# Side-chain changes in a nanobody designed against a HicB-like antitoxin

The chosen site on this bacterial HicB-like antitoxin posed a problem of mixed chemistry. Its strands and neighbouring loops placed hydrophobic side chains beside charged ones, so a binder had to cover nonpolar surface without burying polar groups that lacked partners. All structures and outcomes reported here were computed, and none was tested experimentally.

Target sequence: MSPKTLRLGYVSLPFDKIMNMIYWKSDKFWLGRFIEHPDIMTQGETIEELEKNLKDAFEVFLIYSITTR

Starting nanobody (VHH, 123 residues): QVQLQESGGGLVQAGSSLRLACAATGSIDSIDLMGWYRQAPGKQRGMVAIIINDGGTNYADSVKGRFTISRDNAKNTVYLQMNSLKPEDTATYYCHALVVDDGSTDADDADYWGQGTQVTVSS

Here is the predicted structure of the unmutated complex.
Amino acid sequence: MSPKTLRLGYVSLPFDKIMNMIYWKSDKFWLGRFIEHPDIMTQGETIEELEKNLKDAFEVFLIYSITTR
Amino acid sequence: QVQLQESGGGLVQAGSSLRLACAATGSIDSIDLMGWYRQAPGKQRGMVAIIINDGGTNYADSVKGRFTISRDNAKNTVYLQMNSLKPEDTATYYCHALVVDDGSTDADDADYWGQGTQVTVSS
């Protein structure tokens, strides 16, 4: 059992938006999700990759939300 | 397994203060993050404030400077001090706890929620 350290960070989005994230190391990956949108969660081998993947997931979430309501 | 119980909600006039409490029981040593979310009828649930084990906090922009999250480690209780309340703060407030799975791939993280406490702010 290894202690985990949850970290607070942010992701810069297009149009000067900033979205807050929580992230942590789990096994061999960095995991993270947005605080404002906890349903948007992904992973990366580095923190930089995690940030990119969260941006991509947010863009998909936005498109899905518009097209479904 | 974590159980969360909120208290401290009520009906108050704008400009008033309230203090919410959330007591955690069960597997409390595994909790990595606690916080408060709120939901008004017809709106999406939104983060209000969170606190992590190292004491780091974050707040929604709409409550910065008015709300303060704190933790009493001896009682495993988090508090939300809400000052200068506004009618737009009217919502059901839910306590949240996150347990991050440290040993599994494709994390089966566990989110635990309280039943909610109503805060109503009249003008």

Numbering runs sequentially along each chain and follows no antibody scheme. Every change was made in the binder and compared with the working design, the best obtained up to that round.

## 1. I50L

I50, in CDR2, lay against target L8 and I35. With I50L, the binder's predicted hold on the target was essentially unchanged. The variant had no reliably modelled pose, so its contacts could not be compared, and isoleucine was retained.

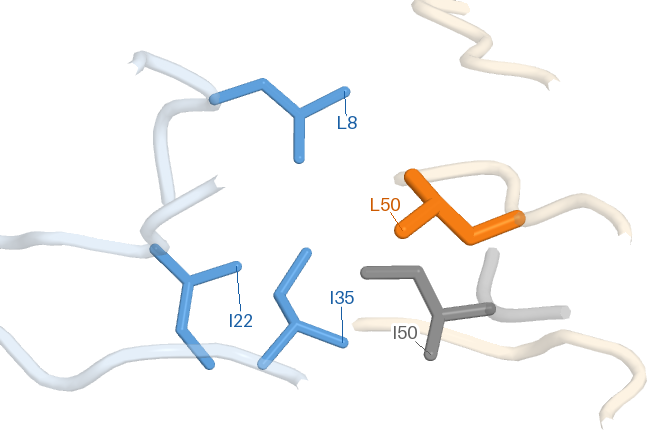
I50L near L8, I22 and I35, with the old side chain gray, the new one orange and target residues blue. Dashes in these pictures mark polar contacts in a single prediction; the text counts only contacts that most of the models share.

## 2. G56F/L98R/D106G/D109N

In CDR2, G56 grazed target L8. In CDR3, L98 rested on target R33, D109 brushed target M41, and D106 had no steady partner. The combined form was predicted to perform worse than the working design and was dropped. Its pose was uncertain. An arginine facing target R33 may have been repelled, but no change was isolated.

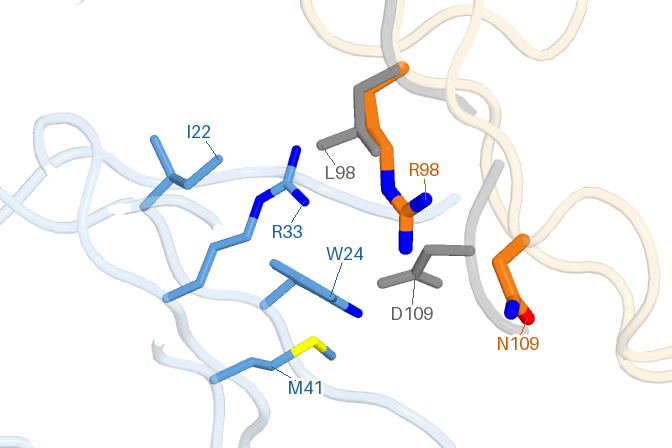
L98R/D109N laid onto the earlier pose, near target I22, W24, R33 and M41.

## 3. D32S

D32, in CDR1, lay against target K4. D32S improved predicted binding and entered the working design. Serine contacted target L6, while binder V100 gained a backbone-to-backbone hydrogen bond with target K4 and binder D101 reached target M1. A small, neutral side chain probably let the target's N-terminal segment settle closer.

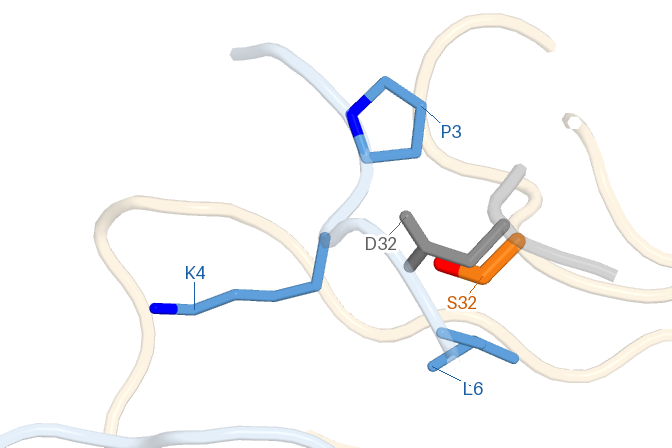
D32S near target P3, K4 and L6.

## 4. D29Y

D29, in CDR1, only skimmed target M1, S2 and P3. Predicted affinity held after D29Y, which was not adopted. Tyrosine remained just as peripheral, and the two contacts that binder V100 and D101 had just gained were lost without evident cost.

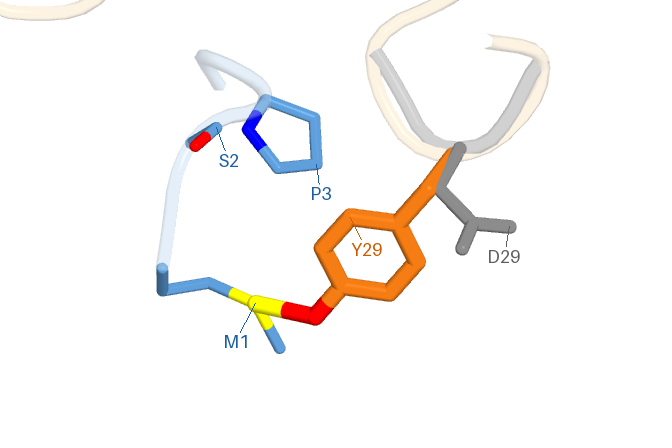
D29Y near target M1, S2 and P3.

## 5. L98F

L98 contacted only target R33. With L98F, the modelled binder held the target more firmly, and the change was kept. Phenylalanine retained that contact and added target I22 and W24. Its broad ring probably covered hydrophobic strand surface beyond the reach of leucine.

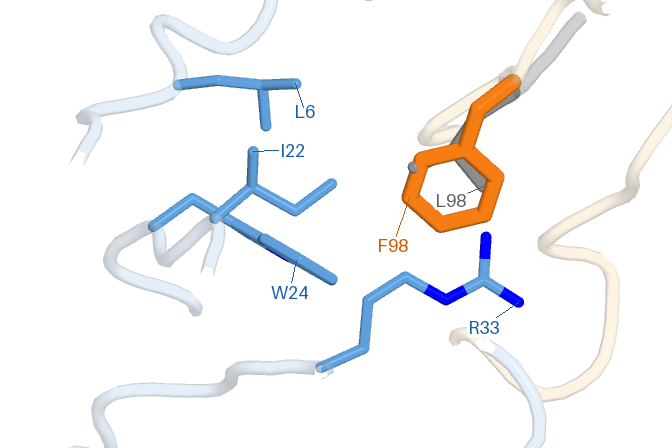
L98F near target L6, I22, W24 and R33.

## 6. I52Y

I52, in CDR2, touched target L6, R7 and L8. The binder bearing I52Y was predicted to stick better and became the working design. Tyrosine lay against target L8 and I22, perhaps fitting that nonpolar patch more closely. The contacts did not fully explain the gain, since binder I50 lost target I35 and binder N58 lost its hydrogen bond to target N20.

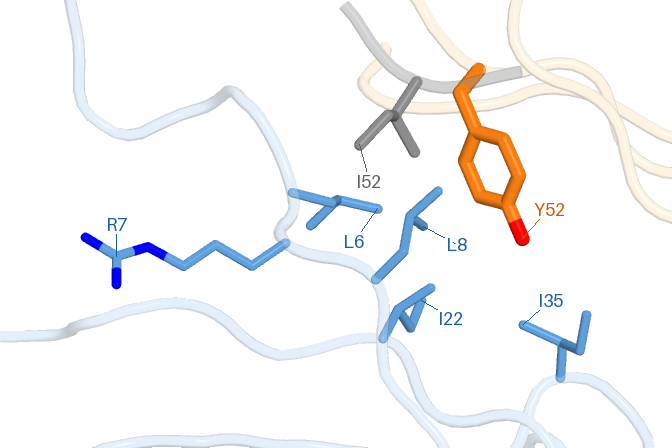
I52Y near target L6, R7, L8, I22 and I35.

## 7. N58H/D111N

N58, in CDR2, rested on target I35, and D111, in CDR3, formed a salt bridge with target R33. With N58H/D111N, the predicted hold loosened sharply, and both changes were set aside. Histidine kept the same partner, but the pose shifted: N111 hydrogen-bonded to the backbone of target P38, and binder Y52 left target L8. Loss of the salt bridge was a plausible cause, although this pair could not establish it.

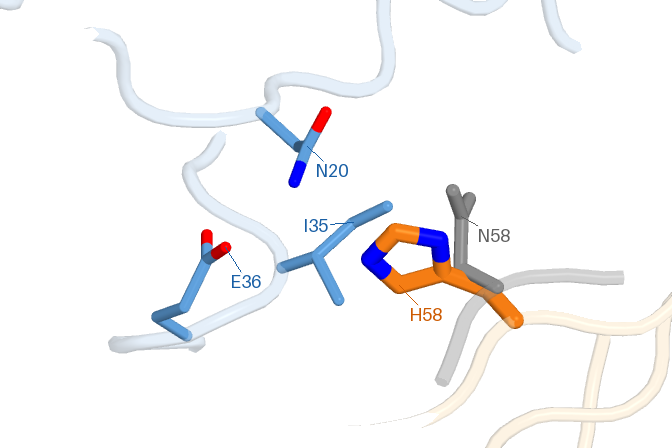
N58H near target N20, I35 and E36.

## 8. D109P

D109 made only glancing contact with target W24 and M41. The D109P form was predicted to perform on a par with the working design and was not retained. Proline sat more fully against both residues, but the added nonpolar contact brought no net benefit.

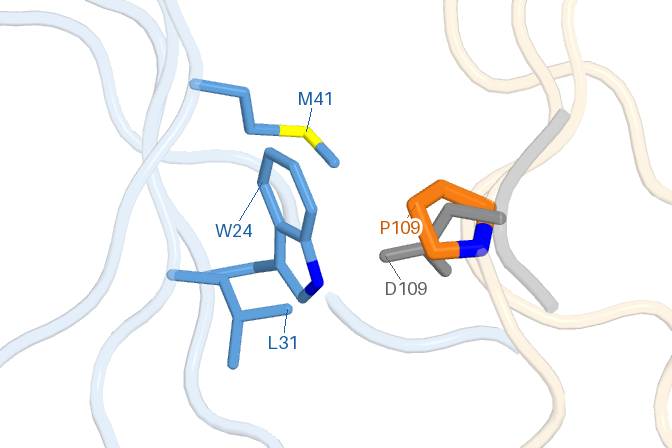
D109P near target W24, L31 and M41.

## 9. S32M/Y52V/F98N/D111Y

S32 touched target L6, Y52 met target L8 and I22, F98 covered target I22, W24 and R33, and D111 paired with that arginine. Together, the changes severely impaired predicted binding and were rejected. No dependable pose emerged. Removing two aromatic contacts and the salt bridge at once probably stripped away too much of the interface.

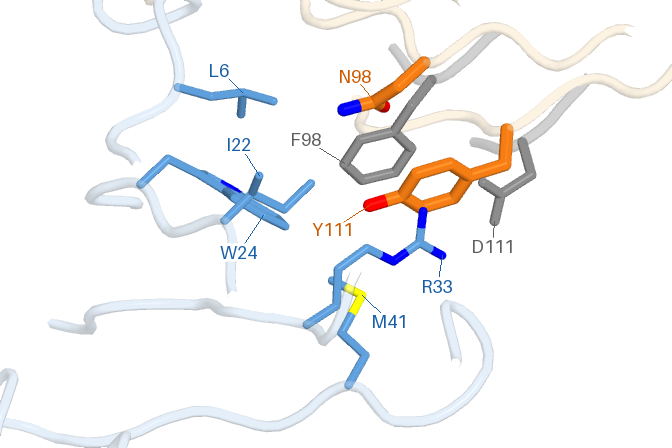
F98N/D111Y laid onto the earlier pose, near target L6, I22, W24, R33 and M41.

## 10. D111N

D111, the salt-bridge partner of target R33, was changed alone. As a result of D111N, predicted affinity decreased steeply, so aspartate stayed. The pose shifted and N111 again bonded to the backbone of target P38. New contacts, including a hydrogen bond from binder Y37 to target R33, apparently could not replace the charge pair in this background. This change was enough to account for the loss in round 7.

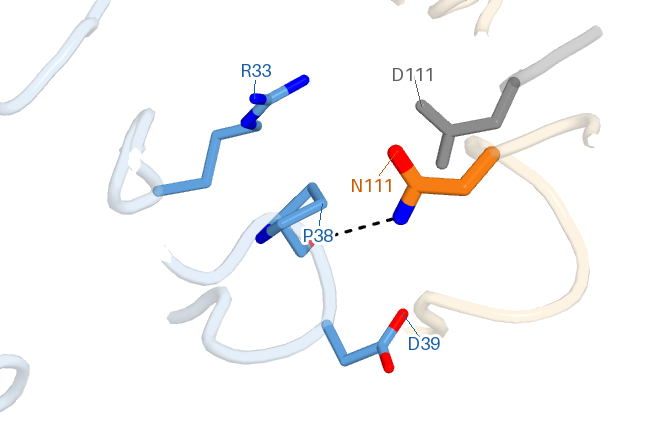
D111N near target R33, P38 and D39.

## 11. Y52W

Y52 lay against target L8 and I22. With Y52W, the modelled binder held the target far less firmly, and tyrosine was kept. Tryptophan retained both partners and added target L6, while target I35 passed from binder N58 to I50. These contacts did not explain so large a loss, though the indole may have been too bulky.

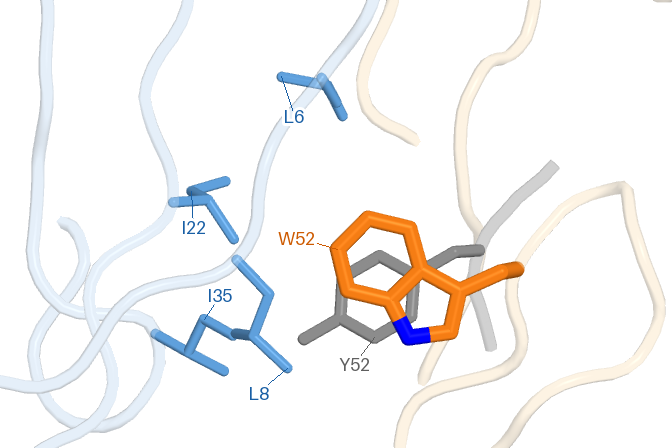
Y52W near target L6, L8, I22 and I35.

## 12. Y52L/N53S/D109P/D111N

Y52 contacted target L8 and I22, and its neighbour N53 had no steady partner. D109 brushed target W24 and M41, and D111 bridged to target R33. The binder bearing all four changes was predicted to stick better and became the working design.

In a shifted pose, L52 met target L6, S53 met target P3, and P109 lay against target W24 and M41. N111 hydrogen-bonded to target R33, D39 and the P38 backbone. Binder Y37 and M47 added hydrogen bonds to target R33 and E36, respectively. Alone, D109P had been neutral and D111N very costly, so the gain seemed to depend on context. The accompanying changes may have let asparagine form a network that compensated for the salt bridge.

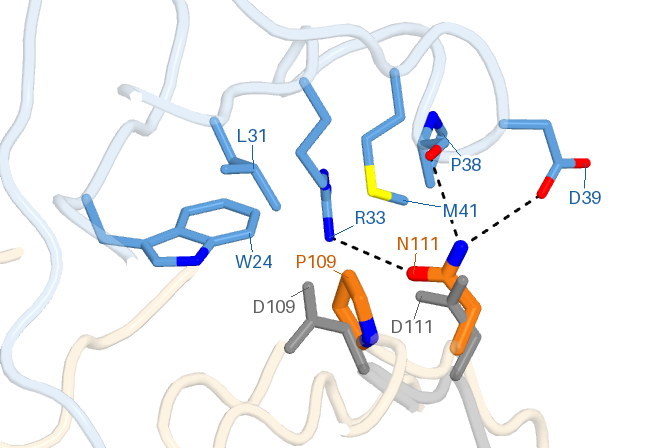
D109P/D111N near target W24, L31, R33, P38, D39 and M41.

## 13. D29E

D29 still only skimmed target M1, S2 and P3. With D29E, the predicted hold was about the same, and aspartate remained. Glutamate was equally marginal, while binder N58 and D102 lost contact with target I35 and S2, respectively. As in round 4, the position appeared too peripheral to matter much.

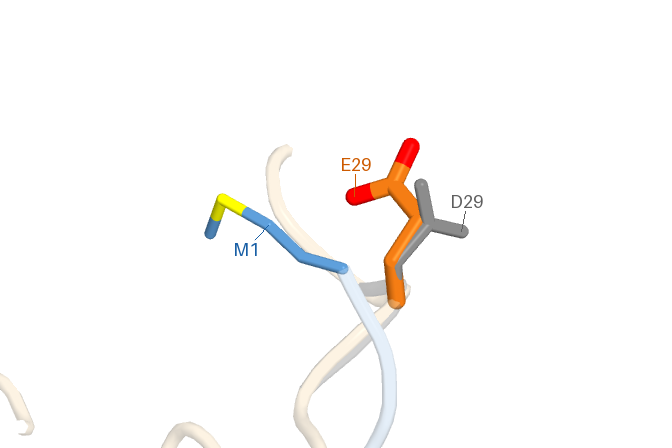
D29E near target M1.

## 14. G56I/N58H

G56 had no steady partner, and N58 touched target I35. The G56I/N58H form was predicted to outperform the working design and replaced it. I56 made no lasting contact, whereas H58 lay against target L8 and I35 and hydrogen-bonded to target N20. A ring offering both flat surface and polar nitrogens suited this mixed patch, although an indirect contribution from I56 could not be excluded.

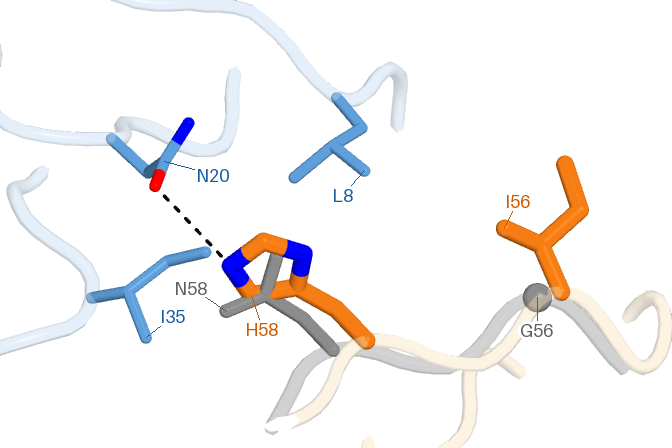
G56I/N58H near target L8, N20 and I35.

## 15. S53R/D101L

S53 touched target P3, and D101, in CDR3, grazed target S2, P3 and K4. The pair impaired predicted binding and was discarded. R53 kept its contact, L101 reached target M1, and binder D102 gained a salt bridge with target K4. Binder M47 lost its backbone hydrogen bond to target E36, which may have outweighed those gains. Neither change was tested alone.

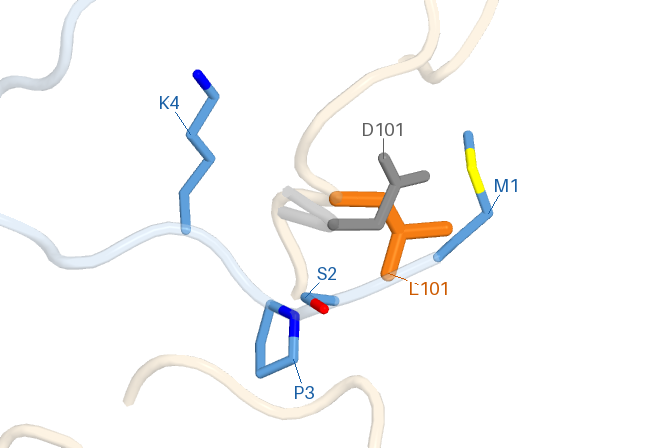
D101L near target M1, S2, P3 and K4.

## 16. S53I

S53 again started against target P3. Predicted affinity held after S53I, so serine stayed. Isoleucine made the same contact, suggesting that the position had room for a larger neutral side chain but gained nothing from it.

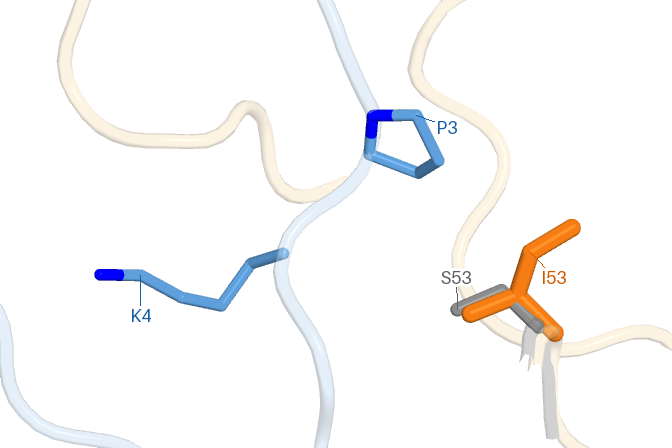
S53I near target P3 and K4.

## 17. S53D

Aspartate next replaced S53 beside target P3. With S53D, the modelled binder held the target less firmly, and the change was dropped. D53 had no steady partner, binder S32 and V100 lost their hydrogen bonds to the backbone of target K4, and binder F98 lost target L6. An unpaired charge probably unsettled the target's N-terminal segment.

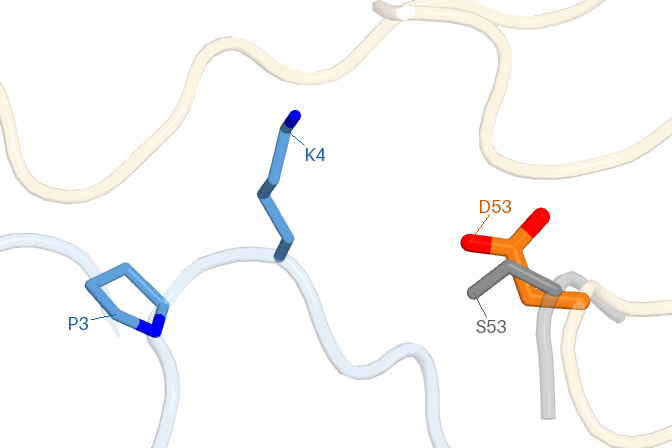
S53D near target P3 and K4.

## 18. L52F/F98E

L52 touched target L6, while F98 now spanned target L6, I22, W24, R33 and M41. The binder bearing L52F/F98E was predicted to stick far worse and was rejected. Its pose could not be assigned with confidence. Placing a carboxylate on largely hydrophobic surface was a likely cause, even beside target R33, but L52F may have contributed.

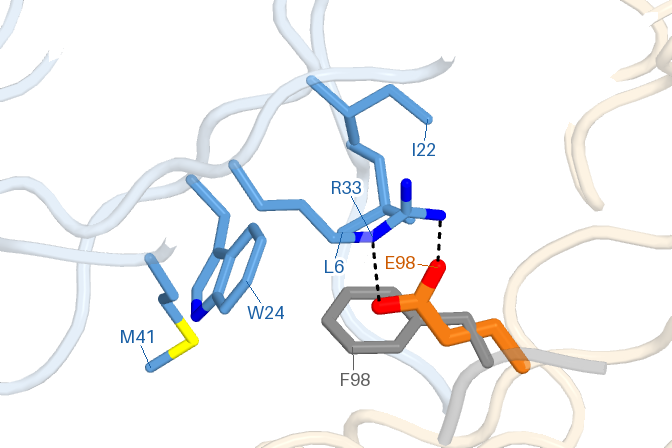
F98E near target L6, I22, W24, R33 and M41.

## 19. V100Y

V100, in CDR3, lay against target K4 and W24 and paired its backbone with that of the lysine. With V100Y, the predicted hold loosened greatly, and valine was retained. Tyrosine added contact with target L6 and hydrogen-bonded to the backbone of target K4 and T5. However, binder S32, S53 and D102 lost interactions with target K4, P3 and S2, respectively. The large ring probably displaced that segment.

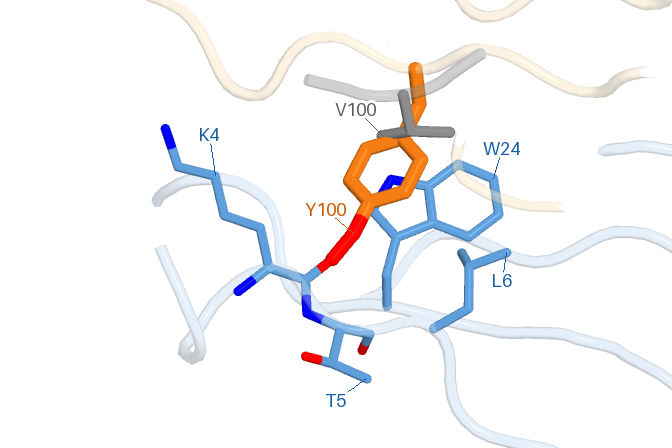
V100Y near target K4, T5, L6 and W24.

## The final design

The best design came from round 14 and carried D32S/I52L/N53S/G56I/N58H/L98F/D109P/D111N. It was predicted to bind far better than the starting nanobody, with a confidently modelled interface.

Final sequence: QVQLQESGGGLVQAGSSLRLACAATGSIDSISLMGWYRQAPGKQRGMVAIILSDGITHYADSVKGRFTISRDNAKNTVYLQMNSLKPEDTATYYCHAFVVDDGSTDADPANYWGQGTQVTVSS

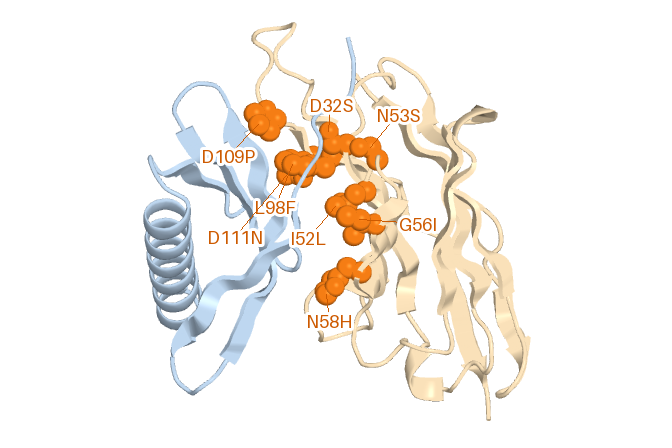
The final complex, with the target pale blue, the binder pale orange and side chains differing from the start as orange spheres.

## What the target favored

The predictions favored an aromatic ring at binder position 98, where phenylalanine covered the hydrophobic surface of target L6, I22, W24 and M41. Binder L33, I50, L52 and P109 supplied surrounding nonpolar contact, and H58 suited the mixed patch around target N20. Along the target's N-terminal segment, they favored compact, neutral side chains at binder positions 32, 53 and 100, which preserved hydrogen bonds to its backbone. Target R33 was best served by polar partners: either a salt bridge from binder D111 or, with the other round 12 changes present, hydrogen bonds from binder N111, Y37 and H96.

The predictions argued against tryptophan at binder position 52, tyrosine at 100, aspartate at 53 and removing the charge at 111 in isolation. Every variant with a polar or charged residue at 98 also fared poorly, although each carried other changes. Additional contacts did not reliably help, especially when they displaced existing ones.